Scientist: The target is a bacterial toxin, with this sequence: MPIYKFTAKAQQDLTRIIHYTVEMWGQVQATTYIDGLESRAESLAQTPKIAKPCPDIYTGLRCFPYENHLLYFMEAPHGITIVRVLHEGMNPALHLEDAQNYKSKG

The starting design is a 94-residue minibinder: MEEEEDSNETIKAIRAMESAYALYVDIKNGKSGISSTKKKLKEFAKALKKTDLFDDSEDLDMAKEILNIDDAKEFYSELEKFLEEFLKNFFEEQ

In silico complex, binder last:
Amino acid sequence: MPIYKFTAKAQQDLTRIIHYTVEMWGQVQATTYIDGLESRAESLAQTPKIAKPCPDIYTGLRCFPYENHLLYFMEAPHGITIVRVLHEGMNPALHLEDAQNYKSKG
Amino acid sequence: MEEEEDSNETIKAIRAMESAYALYVDIKNGKSGISSTKKKLKEFAKALKKTDLFDDSEDLDMAKEILNIDDAKEFYSELEKFLEEFLKNFFEEQ
């Protein structure tokens, strides 16, 4: 059964997002974000090719929108690994150098 | 309870952080009563139980010890110290 994983950097991205969401909009909104993220990541792990390829940034990288962010991930033997979660207004080339350096070993 | 996946552990860790920060904001705003705050602390402890990334029984044990504090001033003081330390771990790499 394909699963999703997060890099340390993606977990840091999520930490910042949830911290900001609780601060700005409260716990209910943050919980809703986490619930939807889990569901979206499960769906992407099952069918990763529904996500748009981003070869201009890094070969094998895909992205998929979630809320006001983009989930950047790569396919892996286990399913997918989410490498970053960046605000949709960010320039991904400036923030995705780590995707090229990521190793699948956890 | 027995099958653990890396994806589940990251989400569980994020839920634990969300609960901790929501509780921290509550006590800094000073508007929640001790009963409401203890209810949220119980929810936080449940989130801690679900994650291997914080498979340090010391955090869970501390949350349970704080739940048992009857004196309100001691409860909020110990809770605030605990939450500050727990939240630092999310913003510093582990």
């Amino acid at each position: 059964m394909p699963i999703y994983k997060f890099t340390a950097k993606a977990q840091q991205d999520l930490t910042r997002i949830i911290h900001y969401t609780v601060e700005m909009w409260g716990q209910v909104q943050a919980t809703t974000y986490i619930d939807g993220l889990e569901s979206r990541a499960e769906s992407l792990a099952q069918t990763p090719k529904i996500a748009k390829p981003c070869p201009d940034i890094y070969t094998g990288l895909r992205c998929f929108p979630y809320e006001n962010h983009l989930l950047y991930f790569m396919e892996a033997p286990h399913g997918i690994t989410i490498v970053r979660v960046l605000h949709e207004g960010m320039n991904p080339a400036l923030h995705l150098e780590d995707a090229q350096n990521y190793k699948s070993k956890g | 309870m027995e099958e653990e996946e890396d994806s589940n552990e990251t989400i569980k860790a994020i839920r634990a952080m969300e609960s901790a920060y929501a509780l921290y904001v509550d006590i800094k705003n000073g508007k929640s009563g001790i009963s409401s705050t203890k209810k949220k602390l119980k929810e936080f402890a449940k989130a801690l139980k679900k994650t291997d990334l914080f498979d340090d029984s010391e955090d869970l044990d501390m949350a349970k010890e704080i739940l048992n504090i009857d004196d309100a001033k001691e409860f909020y003081s110990e809770l605030e110290k605990f939450l500050e330390e727990f939240l630092k771990n999310f913003f510093e790499e582990q």

Where do they meet?

Colleague: The binder's first helix, helped by its fourth, lies against a mostly helical face of the toxin. The target offers nonpolar L14, I18, V22 and I34, polar T15, H19, Q27 and T31, acidic E23, D35 and E38, and Y4 and F6 on a strand. All structures and binding effects here are computed, not measured. Each trial is compared with the parent, the best design so far.

Scientist: Take E to Q at position 5, N to S at position 8 and R to K at position 15. How does that variant bind?

Colleague: More weakly than the parent, the prediction says. On the first helix, K15 keeps arginine's contact with the target's I34 and its salt bridges to D35 and E38. Strand position 5 leaves the target's I3, and position 8 loses only glancing contacts. No single substitution can be blamed.

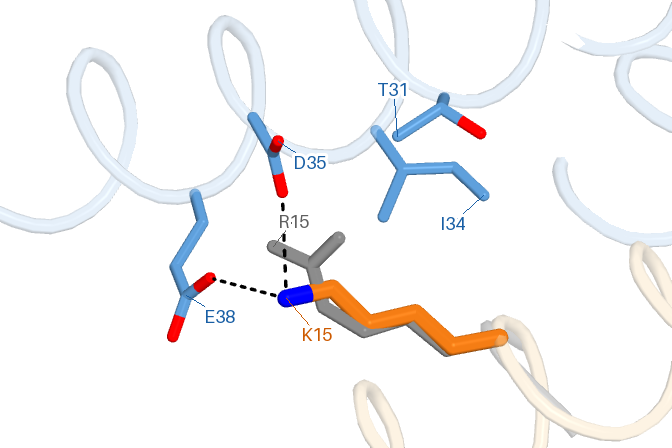
R to K at position 15 beside the target's I34, D35 and E38, with the old side chain gray, the new one orange and target residues blue. Throughout, dashed lines are the polar contacts of just the one model drawn; the description keeps to bonds found in a majority of the models.

Scientist: Could D to L at position 6, E to D at position 18 and L to G at position 53 cost the binder some grip?

Colleague: Yes, the predicted grip loosens greatly, and the variant cannot be placed reliably. Of these positions, only 18, on the first helix, steadily touches the target in the parent, lying against I18, Q27, A30 and I34 and hydrogen-bonding to T31. Aspartate may be too short, though the other substitutions could disturb the fold.

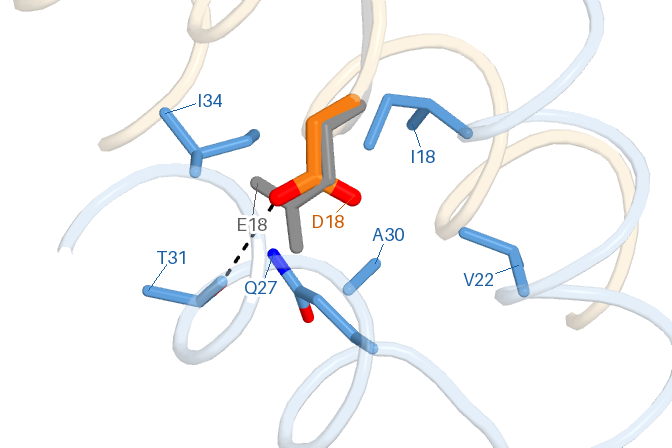
E to D at position 18, with the target's I18, Q27, T31 and I34.

Scientist: Are E to A at position 5, E to L at position 18 and E to D at position 93 expected to enhance or reduce affinity?

Colleague: Expected to reduce it sharply. L18 occupies much the same patch but cannot hydrogen-bond to the target's T31, and it loses I34. A5 moves from the target's I3 to Q11, while position 93 has no lasting contact. I suspect position 18, but it isn't isolated.

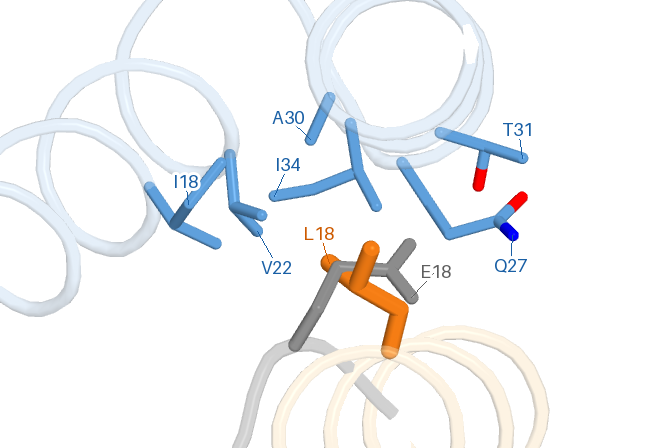
E to L at position 18, with the target's I18, Q27, A30 and T31.

Scientist: How does the variant with only E to V at position 18 compare?

Colleague: It is predicted to bind more weakly. Valine still touches the target's I18, Q27 and A30, but loses I34 and the T31 hydrogen bond. Glutamate probably suits this spot because its carbon chain covers nonpolar surface while its tip reaches a hydroxyl.

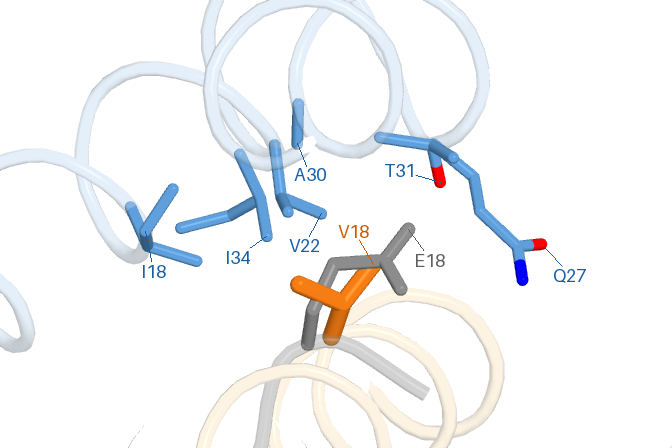
E to V at position 18, with the target's I18, Q27, A30, T31 and I34.

Scientist: Could N to T at position 8, E to F at position 18 and F to Q at position 91 loosen the grip?

Colleague: Yes, severely in the prediction, with no trustworthy bound arrangement to inspect. The variant gives up both the glutamate and the fourth-helix ring that rests on the target's T15 and H19. Either loss might matter, and the new contacts are unknown.

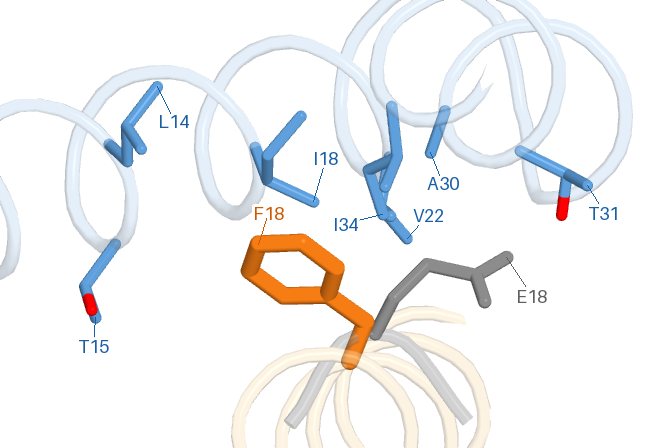
E to F at position 18, with the target's I18, A30, T31 and I34.

Scientist: Is I to L at position 14 expected to raise or lower affinity?

Colleague: Expected to do neither. On the first helix, isoleucine touches the target's L14, T15, I18 and I34, whereas leucine keeps only L14. Those losses don't explain the even result, though both side chains are nonpolar and equal in size. The parent stays.

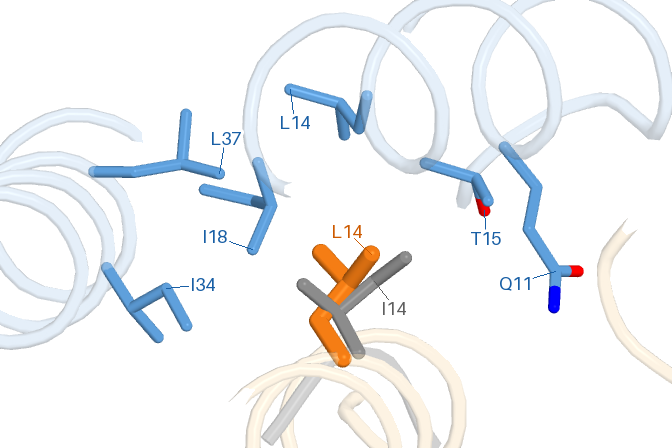
I to L at position 14, with the target's L14, T15, I18 and I34.

Scientist: Describe how the variant with F to Y at position 91 binds.

Colleague: It is predicted to bind more tightly, and becomes the parent. The ring stays on the target's T15 but leaves H19. Elsewhere, the binder's Y21 gains a hydrogen bond to the target's E23, and its V25 and Q94 meet the target's V22 and Q12, while its I14 loses contacts. The added hydroxyl shows no bond here, so the benefit may be indirect.

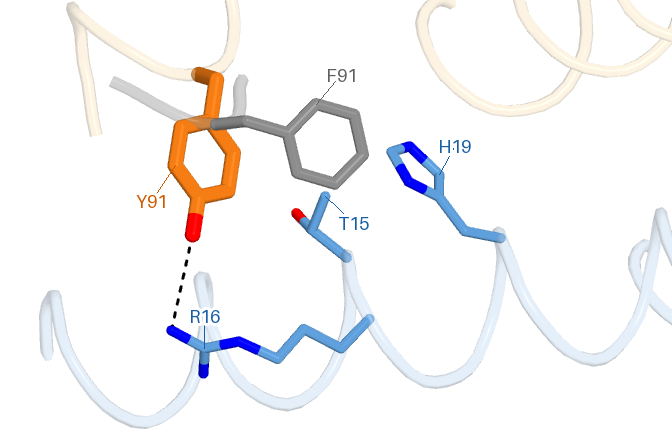
F to Y at position 91, with the target's T15, R16 and H19.

Scientist: With Y91 in place, could I to L at position 14 cost some grip?

Colleague: No, the predicted grip stays about as before. Position 14 trades the target's I34 for L14 and I18, exchanging one nonpolar surface for another. It seems to accept either shape, and the parent keeps isoleucine.

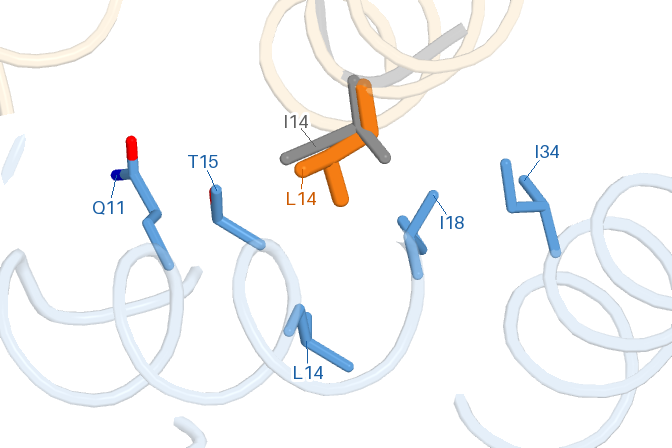
I to L at position 14, with the target's L14, I18 and I34.

Scientist: Should M to K at position 17 enhance or reduce affinity?

Colleague: A large reduction is expected. Methionine, on the first helix, lies across the target's T15, I18 and H19. Lysine swaps all that for a hydrogen bond to T15, and the binder's Q94 loses its contacts too. A charged tip is probably a poor replacement for nonpolar cover.

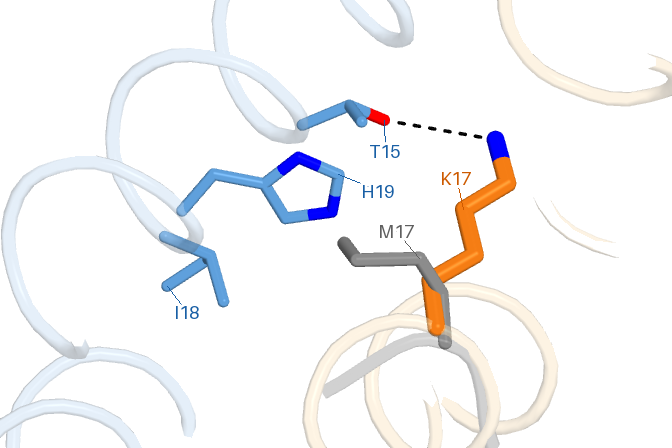
M to K at position 17, with the target's T15, I18 and H19.

Scientist: How does the binder fare with Y to F at position 21, A to S at position 22 and V to K at position 25?

Colleague: It is predicted to bind more tightly, and all three first-helix substitutions enter the parent. F21 gives up the target's E23, keeps H19 and V22, and adds T15 and I18. S22 adds a hydrogen bond to the target's Q27, which alanine only touched. K25 keeps valine's contact with the target's V22 and hydrogen-bonds to the backbone of V22 and E23. The binder's T10 also gains a hydrogen bond to the target's Q11. Each change looks plausible, but the credit belongs to the set.

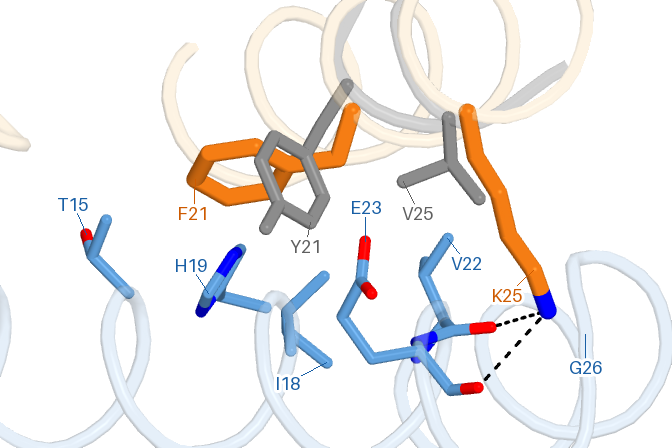
Y to F at position 21 and V to K at position 25, with the target's I18, H19, V22 and E23.

Scientist: Could S to G at position 7, I to L at position 14 and E to V at position 18 weaken that hold?

Colleague: Yes, the modelled hold loosens. G7, on the first helix, makes a backbone hydrogen bond with the target's Y4, where this parent's serine has no lasting contact. But position 14 loses the target's T15, and V18 loses T31 and I34. Earlier trials make valine the likeliest cause.

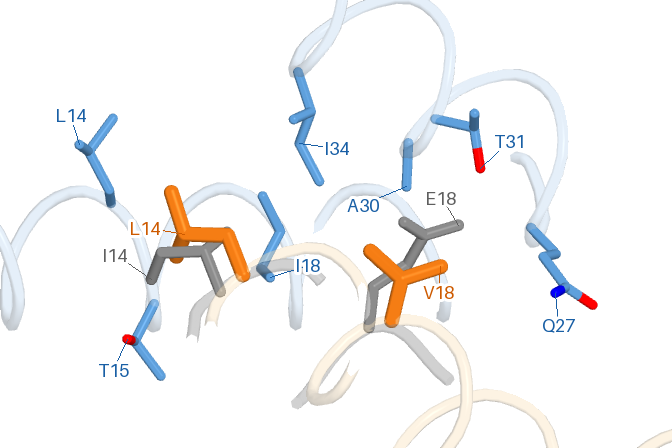
E to V at position 18 and I to L at position 14, with the target's T15, I18, T31 and I34.

Scientist: What is expected for affinity from E to V at position 18 alone, on this parent?

Colleague: A steep reduction is expected. Valine touches the target's Q27 but again misses T31 and I34, and the binder's T10, M17 and F90 lose contacts too. The glutamate may help seat the whole helix.

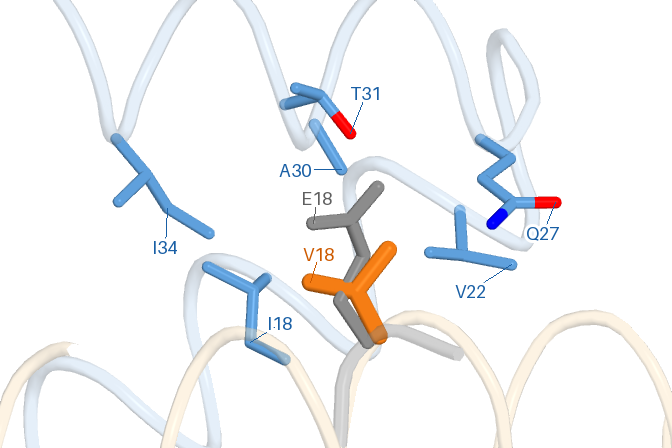
E to V at position 18, with the target's Q27, A30, T31 and I34.

Scientist: Describe binding with S to G at position 7, L to I at position 23 and D to L at position 56.

Colleague: It is predicted to be weaker. G7 again bonds to the backbone of the target's Y4, and neither helix position 23 nor loop position 56 steadily touches the target. The binder's F21, however, slips off the target's T15 and I18. Glycine might loosen the helix, but the cause is unresolved.

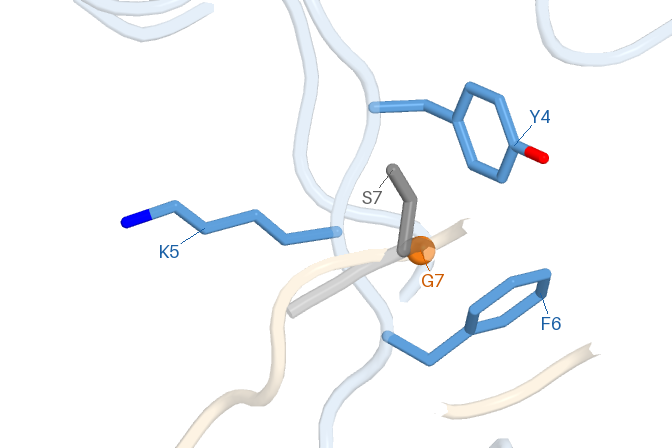
S to G at position 7, with the target's Y4, K5 and F6.

Scientist: Could E to V at position 18, K to L at position 31 and E to L at position 93 cost some grip?

Colleague: Yes, a great deal of predicted grip. Loop position 31 and fourth-helix position 93 have no lasting contact before or after. V18 again loses the target's T31 and I34, which could suffice, given how it fares alone.

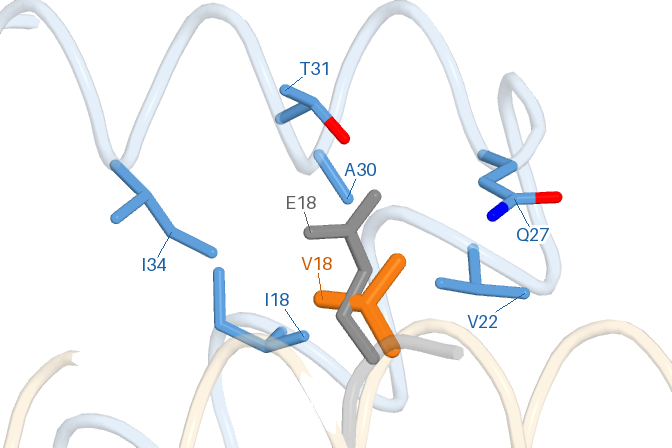
E to V at position 18, with the target's I18, A30, T31 and I34.

Scientist: Is M to Q at position 17 likely to enhance or reduce affinity?

Colleague: Expected to reduce it. Glutamine hydrogen-bonds to the target's T15 where methionine rested against it, and the binder's F90 loses the target's R16 and H19. With lysine also faring poorly, this position appears to prefer nonpolar contact over a hydrogen bond, charged or not.

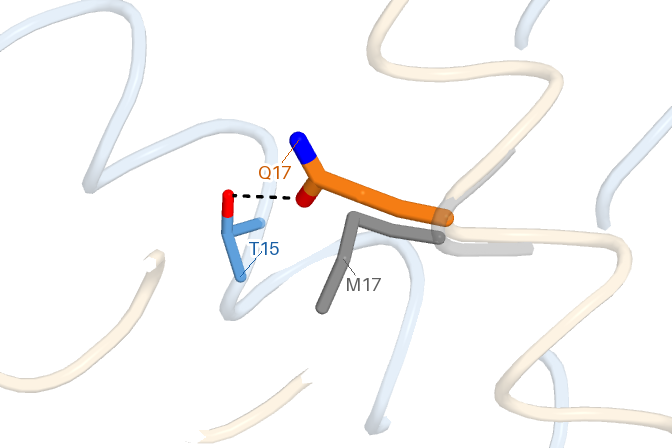
M to Q at position 17, with the target's T15.

Scientist: How does the variant with R to H at position 15 bind?

Colleague: Far more weakly, by the prediction. Histidine keeps the target's I34 and hydrogen-bonds to D35, but the salt bridges to D35 and E38 disappear. Being shorter and mostly uncharged, it probably cannot satisfy that acidic pair.

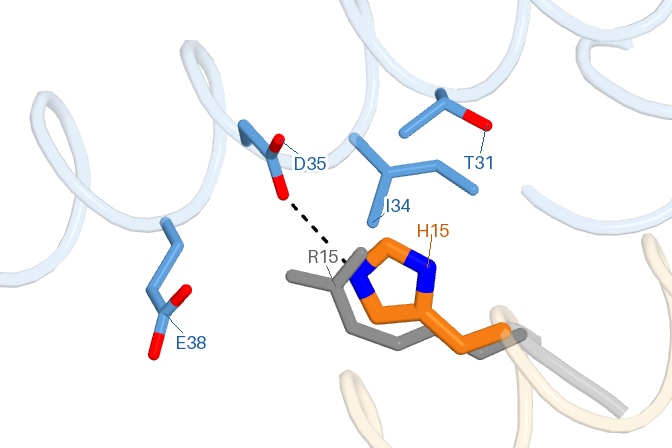
R to H at position 15, with the target's I34, D35 and E38.

Scientist: Could E to K at position 2, E to D at position 5 and I to F at position 11 loosen the grip?

Colleague: Yes, the predicted grip loosens greatly. Positions 2 and 5 make no lasting contact either way. On the first helix, F11 keeps isoleucine's contacts with the target's Y4, F6 and L37 and adds I34 and E38, yet the binder's T10 and F90 lose contacts. The larger ring may displace the binder, though it isn't tested alone.

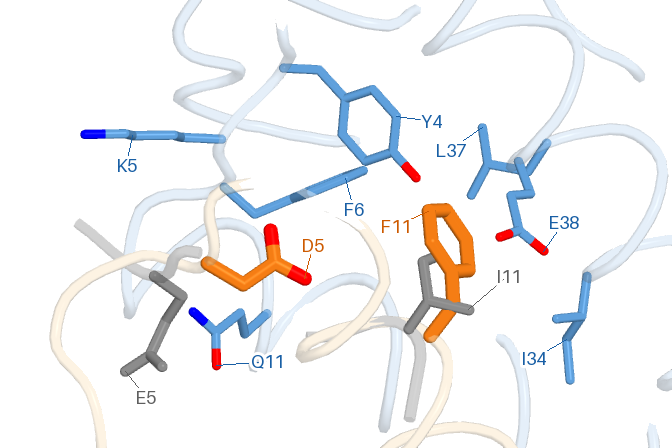
I to F at position 11 and E to D at position 5, with the target's Y4, F6, L37 and E38.

Scientist: Which design comes out best overall?

Colleague: The one carrying F21, S22, K25 and Y91, predicted to bind far better than the start. Its modelled interface is confident, and in it Y91 does hydrogen-bond to the target's H19. Its sequence is: MEEEEDSNETIKAIRAMESAFSLYKDIKNGKSGISSTKKKLKEFAKALKKTDLFDDSEDLDMAKEILNIDDAKEFYSELEKFLEEFLKNFYEEQ

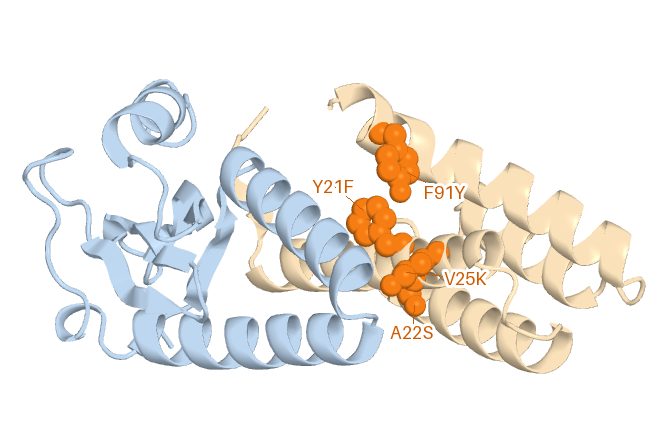
The final complex, with the target pale blue, the binder pale orange and side chains that differ from the start as orange spheres.

Scientist: So what does this target want from a binder?

Colleague: The predictions favor glutamate at binder position 18, reaching the target's T31, and a long positive side chain at 15, facing D35 and E38. They favor nonpolar cover from methionine at 17 and isoleucine or leucine at 14, with isoleucine at 11 against the target's Y4, F6 and L37. F21, S22 and K25 are favored as a group around the target's V22 and Q27, as is tyrosine at 91, beside F90, near the target's H19.

They disfavor valine at 18, lysine or glutamine at 17 and histidine at 15. Other replacements at 18, glycine at 7 and a bulky ring at 11 are suspect, but appear only in combinations. An added contact does not ensure tighter predicted binding, especially when it displaces others.